Biochemist: A phenylalanine on one of the target's helices lies against two side chains of our nanobody's CDR3 loop. The target is a protein adenylyltransferase, or one domain of it.

Target sequence: MTGKTTSVPTGKQTKDTAYFTKILRQHLPALSKQYGISYLGIFGSYVRGEQKEDSDLDVLVEFSETPALSKTPDLFEFIGLKQDLSDMLGIKVDLVMKNALKPGIGERIREEVVQV

Starting nanobody, numbered sequentially: EVQLVESGGGLVQPGGSLRLSCAASGFTSNSGIVAWFRQAPGKEREGVSGIDLGDGTLYYADSVKGRFTISSDNAKNTVYLQMNSLRPEDTAVYYCARLEPYSEYSEFHGRLDYWGKGTLVTVSS

Predicted starting complex, target first:
């Protein structure tokens, strides 16, 4: 029998990849309509189980109105989506365009990403 | 420590002009993108104009092209939005936001953004 290890949330759900994915899937139809999203995924420390209390949530996005080879997003949609996701999820979101990933690290991200 | 402060809002008649200012402090770089958004009551926030402080690229929403001009004064860490030929549909709270210039993962500006508190623009007879 162990005592409390650390501050245990009073809520029922640990904020892990499954938690964030569930919320994103619930809102995806509205987000897709508002922002023209064709792809949304989670990657990084949360997917690898390496997250800390102050970790950002890394989110990979692709916009349906952006040509597949374009690395320049619609500026206004990008900034607005980043803010809406952060507010919706209650966590700082690091939003990354799928077609703007750097070589090397981008290949690793594509292998680990969990599509919403 | 990092702050964006909008100013210059007010009441103006249709066809009039206003100049909004976005004063920045606490930033370690004079690069990145500064953008103006606006939100009218009961409507979603929408992009208005932006400037890439690094390469000078200018962005305008179609609804404001030819009427609004964005510029920067790097010595004052201030971005301006000159709004001419104002219309009632330009009535909104105007916010400035800044997108930082680097990302660990991306060749595009995708890091943290900052937002001001907004300044009200009312275009009415």
């Amino acid at each position: 029998m162990t005592g409390k290890t650390t501050s245990v949330p009073t809520g029922k759900q640990t904020k892990d990849t499954a938690y964030f994915t569930k919320i994103l899937r619930q809102h995806l139809p509205a987000l897709s309509k508002q922002y023209g999203i064709s792809y949304l995924g989670i990657f990084g420390s949360y997917v690898r189980g390496e997250q800390k209390e102050d970790s950002d949530l890394d989110v990979l996005v692709e916009f349906s109105e952006t040509p597949a080879l374009s690395k320049t997003p619609d500026l206004f949609e990008f900034i607005g989506l980043k803010q809406d996701l952060s507010d919706m999820l209650g966590i700082k979101v690091d939003l990354v365009m799928k077609n703007a990933l750097k070589p090397g690290i981008g290949e690793r991200i594509r292998e680990e990403v969990v599509q919403v | 420590e990092v702050q964006l402060v909008e100013s210059g809002g007010g009441l103006v008649q249709p066809g009039g002009s206003l100049r909004l200012s976005c004063a920045a402090s606490g930033f370690t770089s004079n690069s990145g993108i500064v953008a103006w958004f606006r939100q009218a009551p009961g409507k979603e926030r929408e992009g208005v104009s932006g400037i890439d402080l690094g390469d000078g690229t200018l962005y305008y929403a179609d609804s404001v092209k030819g009427r609004f001009t964005i510029s920067s004064d790097n010595a004052k860490n201030t971005v301006y939005l000159q709004m001419n030929s104002l219309r009632p549909e330009d009535t909104a709270v105007y916010y400035c936001a800044r997108l930082e210039p680097y990302s660990e993962y991306s060749e595009f500006h995708g890091r943290l953004d900052y937002w001001g508190k907004g300044t009200l623009v009312t275009v009415s007879s």

Structural biologist: That is the target's Phe78, in a hydrophobic patch with Leu75, Phe76 and Ile79. CDR3 also reaches a target strand around Val96 and the loop beyond. All structures and mutation effects here are inferred by computation, not measured. Each variant is compared with the baseline, the best design so far.

Biochemist: Take the nanobody's Ser103 to Asn with Ser106 to Gly. The serines hydrogen-bond to the target's Lys102 and Ala100, respectively. How does this variant bind?

Structural biologist: More weakly than the baseline, by prediction. No reliable pose emerges, so neither mutation can be singled out.

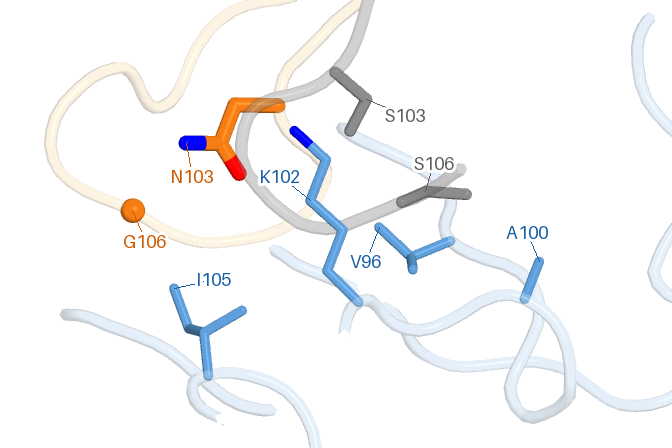
Ser103 to Asn and Ser106 to Gly, overlaid on the baseline pose near target Ala100 and Lys102, with old side chains gray, new ones orange and target residues blue. These views use one predicted model apiece and draw its polar contacts as dashes; only those that persist from model to model count as bonds in the text.

Biochemist: Does Leu99 to Phe, again with Ser106 to Gly, tighten or loosen the complex? Leu99 rests against the target's Phe78 and Ile79.

Structural biologist: Neither; predicted binding is about the same, and the baseline stays. Phe99 keeps both partners, Gly106 loses its hydrogen bond, and our Glu107 loses its bonds to target Lys71 and Ala100. That tolerance casts suspicion on Asn103 in the previous variant.

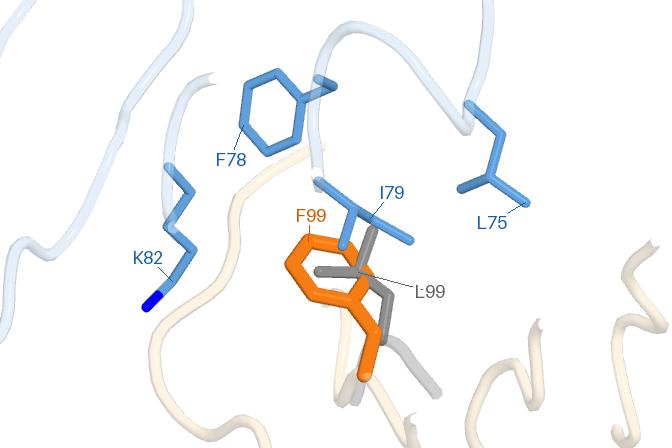
Leu99 to Phe beside target Phe78 and Ile79.

Biochemist: Is Glu107 to Pro favourable? The glutamate forms a salt bridge with target Lys71, pairs backbones with Ala100 and touches Lys102.

Structural biologist: It is predicted to be unfavourable, with no dependable pose. Those bonds just disappeared at no net cost, so proline's rigid backbone may be the greater problem.

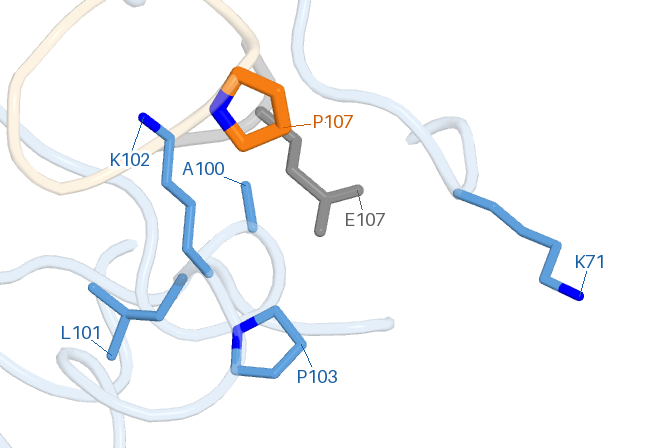
Glu107 to Pro near target Lys71, Ala100 and Lys102.

Biochemist: What about Gly110 to Leu with Leu112 to Gly? Gly110 only grazes target Phe78, Lys82 and Leu95, while Leu112 brushes Lys82.

Structural biologist: A predicted improvement, and the new baseline. Leu110 settles against Phe78, while Gly112 has no consistent partner. Our Leu99 and Asp113 engage Lys82 and our His109 reaches Val96, though our Tyr105 loses a hydrogen bond to Asp58. The pair plausibly moves hydrophobic bulk to where the target can use it.

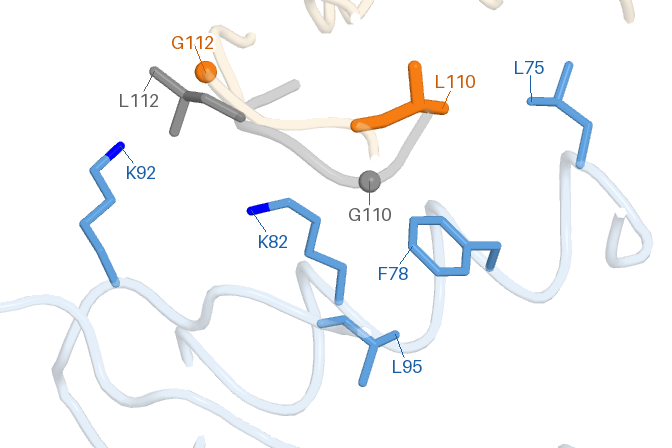
Gly110 to Leu and Leu112 to Gly near target Phe78, Lys82 and Leu95.

Biochemist: Would Tyr59 to Phe with Arg111 to Met cost any grip? Tyr59, in CDR2, lies on target Leu75 and Phe76; Arg111 forms salt bridges with target Asp56 and Asp94.

Structural biologist: Yes, the predicted grip loosens sharply, leaving no credible pose. Losing a positive charge beside two aspartates is a plausible cause, but the tyrosine's hydroxyl goes too.

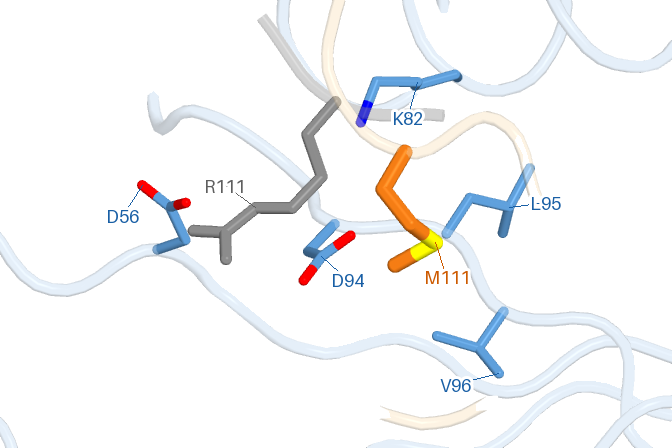
Arg111 to Met near target Asp56 and Asp94.

Biochemist: How would binding shift with Leu99 to Met and Ser106 to His? Leu99 now contacts target Ile79 and Lys82, and Ser106 touches Ala100.

Structural biologist: It is expected to weaken greatly. Met99 keeps its partners. His106 spreads across target Val96, Met97, Ala100 and Leu101, hydrogen-bonding to Met97's backbone, while our Glu107 loses its bonds to Lys71 and Ala100. Despite the added contacts, the ring may crowd the loop.

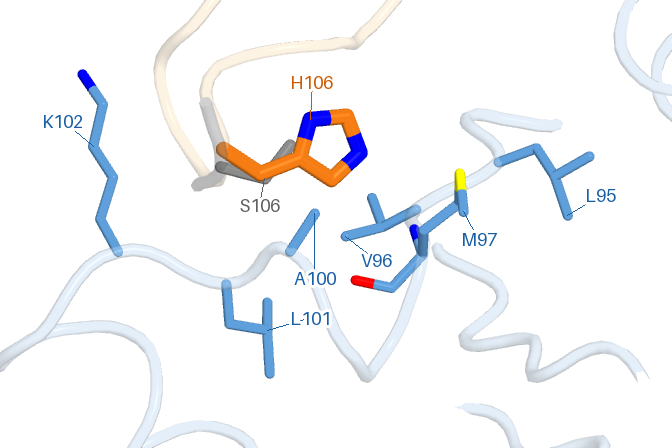
Ser106 to His among target Val96, Met97, Ala100 and Leu101.

Biochemist: Leu110 leans on the target's Phe78. How does Leu110 to Val compare?

Structural biologist: It binds more weakly in the prediction. Valine only skims Phe78 and Lys82, so it is probably too short.

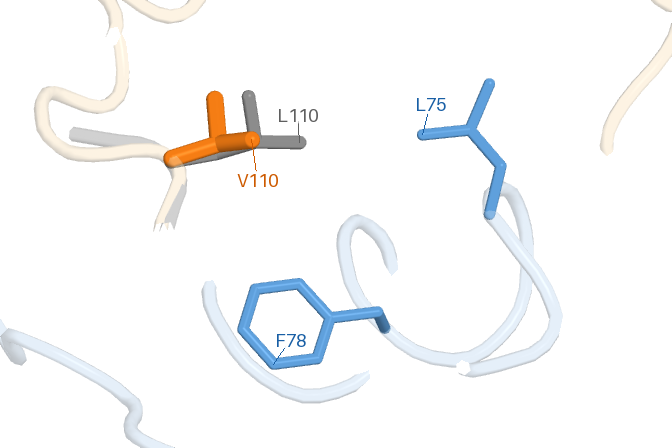
Leu110 to Val beside target Leu75 and Phe78.

Biochemist: What does Tyr59 to Arg with Asp113 to Asn do? Tyr59 covers target Leu75 and Phe76, and Asp113 pairs with target Lys82 and Lys92.

Structural biologist: It loosens the modelled complex greatly, and the pose becomes uncertain. Putting charge on a hydrophobic patch could hurt, as could removing the salt bridges.

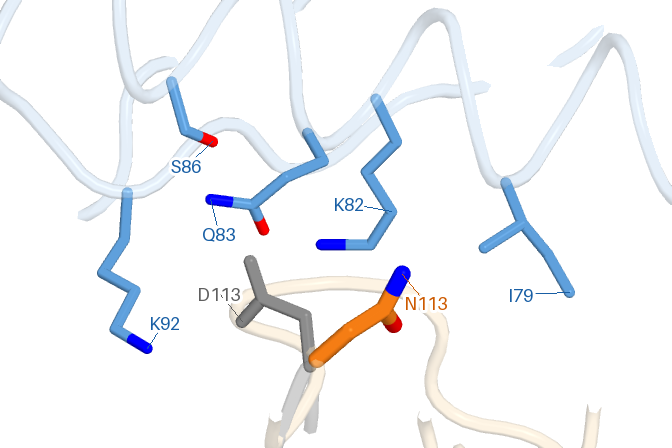
Asp113 to Asn, overlaid on the baseline pose near target Lys82 and Lys92.

Biochemist: And His109 to Ala with Asp113 to Ser? His109 hydrogen-bonds to target Asp94 and touches Val96; Asp113 has those lysine salt bridges.

Structural biologist: Favourable, the prediction says, and this becomes the baseline. Ala109 still touches Val96, and Ser113 hydrogen-bonds to target Gln83. Our Ser106 and Phe108 gain hydrogen bonds to target Met97's backbone. Smaller side chains may let CDR3 sit closer to the strand, and the salt bridges appear dispensable in this combination.

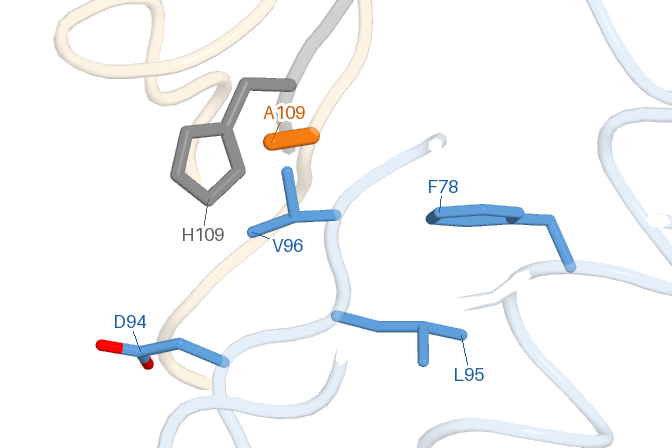
His109 to Ala beside target Asp94 and Val96.

Biochemist: Is Tyr59 to Thr alone an improvement or a regression? The ring still spans target Leu75 and Phe76.

Structural biologist: A large predicted regression. Threonine keeps Phe76 but loses Leu75, suggesting that this position needs the ring's breadth.

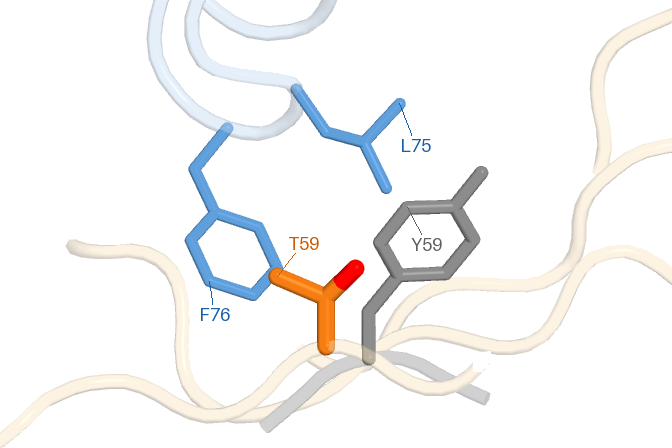
Tyr59 to Thr beside target Leu75 and Phe76.

Biochemist: Would Tyr105 to Val with Ser106 to Ile change the grip? Tyr105 nestles among target Phe43, Val96, Ile105 and Ile109 and pairs backbones with Lys102. Ser106 bonds to the Met97 and Ala100 backbones and touches Leu101.

Structural biologist: The computed grip loosens markedly. Both replacements make only glancing contact, although our Tyr102 picks up target Asp58, Asp94 and Val96. Valine probably underfills the pocket, and isoleucine lacks serine's hydroxyl; either could matter.

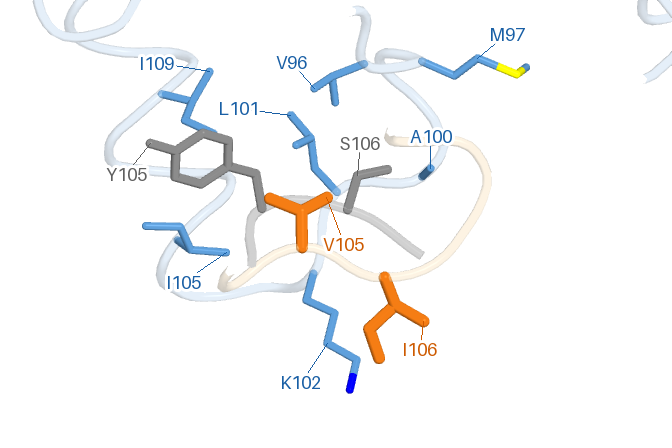
Tyr105 to Val and Ser106 to Ile near target Val96, Ala100, Ile105 and Ile109.

Biochemist: How would binding respond to Arg111 to His? In this baseline, the arginine simply lies against target Asp94.

Structural biologist: It would likely weaken a great deal. Histidine keeps that contact and adds a hydrogen bond, so the contacts don't explain it. Like methionine, it lacks arginine's dependable positive charge, which may matter near the aspartates.

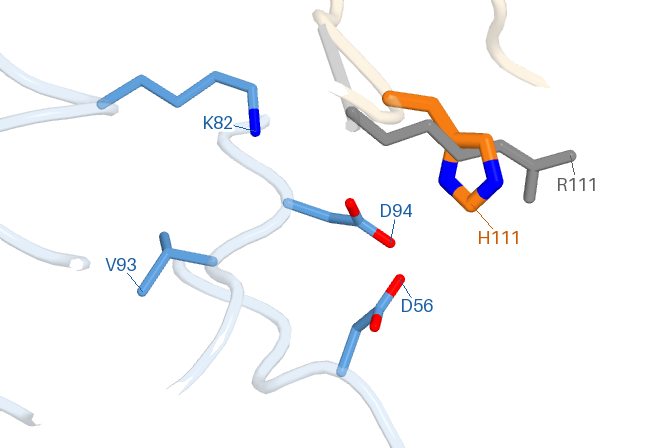
Arg111 to His near target Asp56 and Asp94.

Biochemist: How does Glu104 to Val with Ser106 to Trp bind? Glu104 hardly meets target Lys102 and Ile105, while Ser106 has its bonds to Met97 and Ala100.

Structural biologist: Far more weakly, as modelled. Val104 remains peripheral, and Trp106 keeps only the contact with target Leu101. Our Phe108 loses Pro73 and its Met97 backbone bond. Bulk at 106 may displace the loop, though it never appears without a second mutation.

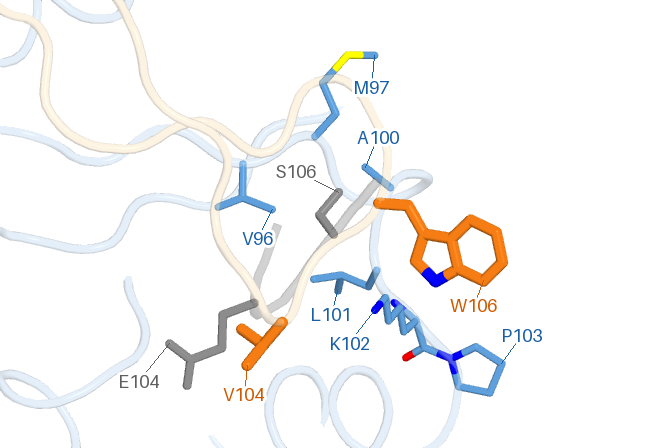
Glu104 to Val and Ser106 to Trp near target Met97, Leu101 and Lys102.

Biochemist: Ser103's backbone hydrogen-bonds to target Lys102. Does Ser103 to Thr tighten or loosen things?

Structural biologist: It tightens the modelled complex and is carried into the baseline. The same bond remains, so the contacts offer no explanation. Threonine's branching might steady the loop.

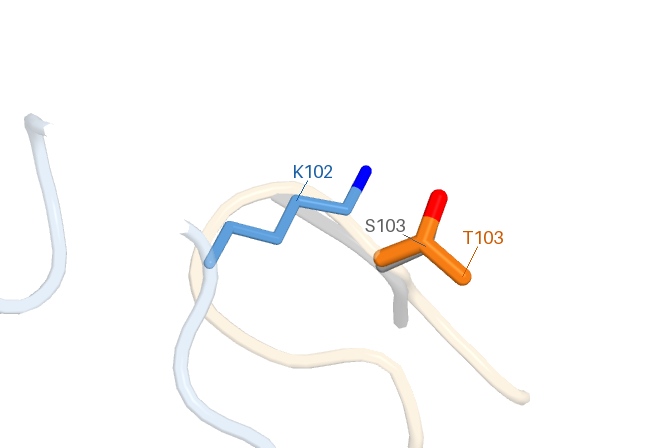
Ser103 to Thr beside target Lys102.

Biochemist: Is Leu110 to Gly favourable? The leucine now touches target Phe78 and Lys82 and pairs backbones with Leu95.

Structural biologist: It is predicted to be strongly unfavourable. The backbone bond survives, but the side-chain packing goes, and our Ser106 loses target Met97 and Leu101. Together with valine, this suggests leucine's reach matters.

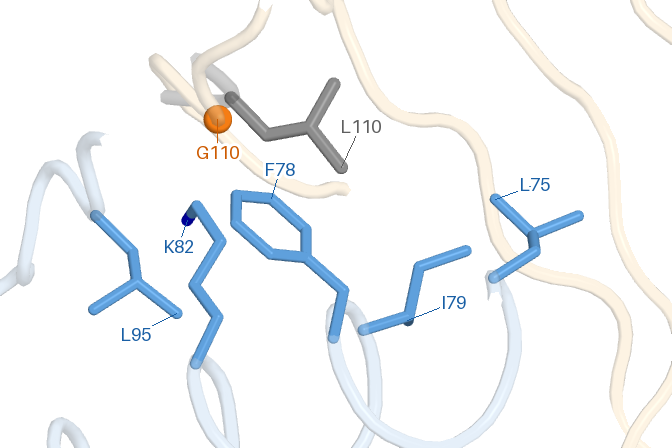
Leu110 to Gly near target Phe78, Lys82 and Leu95.

Biochemist: Where does Leu99 to Phe with Phe108 to Trp stand? Leu99 touches target Ile79 and Lys82; Phe108 sits against target Pro73, Phe78 and Met97.

Structural biologist: It is a large regression in predicted binding. Phe99 keeps its partners, while Trp108 trades Phe78 for Leu75. Phe99 was tolerated earlier, so an oversized Trp108 is the likelier cause, though the baseline has since changed.

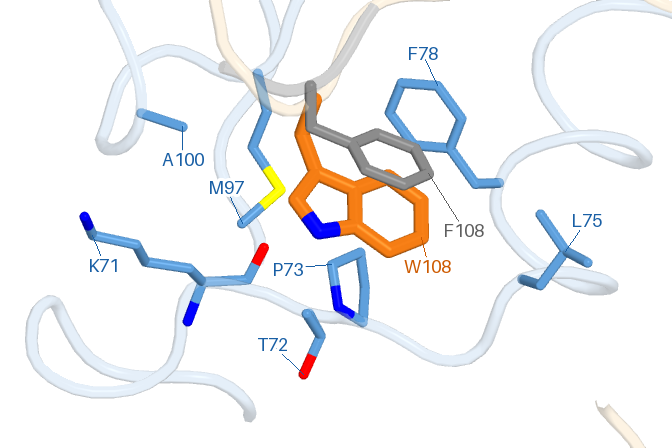
Phe108 to Trp among target Pro73, Leu75, Phe78 and Met97.

Biochemist: Which design comes out best?

Structural biologist: The one combining Ser103 to Thr, His109 to Ala, Gly110 to Leu, Leu112 to Gly and Asp113 to Ser. It has a confidently modelled interface and far better predicted binding than the start.

Final sequence: EVQLVESGGGLVQPGGSLRLSCAASGFTSNSGIVAWFRQAPGKEREGVSGIDLGDGTLYYADSVKGRFTISSDNAKNTVYLQMNSLRPEDTAVYYCARLEPYTEYSEFALRGSYWGKGTLVTVSS

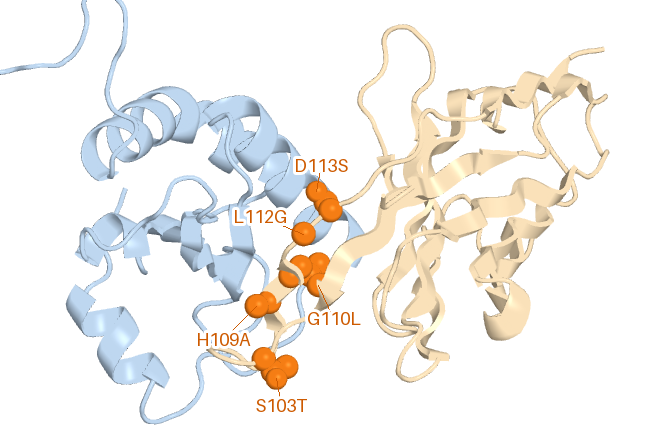
The final complex, with the target pale blue, the nanobody pale orange and side chains that differ from the start as orange spheres.

Biochemist: So what does this target want from a binder?

Structural biologist: The predictions favour covering its hydrophobic helical patch: Leu110 and Phe108 on Phe78, Tyr59 across Leu75 and Phe76, and Phe37, Leu99 and Trp115 on Ile79. They also favour CDR3 pairing backbones with the target from Leu95 to Lys102, with Tyr105 in the pocket by Phe43 and Arg111 beside Asp94.

On the nanobody, threonine suits 103, and a small polar serine suits 106. Small residues at 109, 112 and 113 fare well, though only seen in paired mutations. The predictions discourage shortening Leu110 or Tyr59, replacing Arg111, proline at 107 and, less certainly, extra bulk at 106 or 108.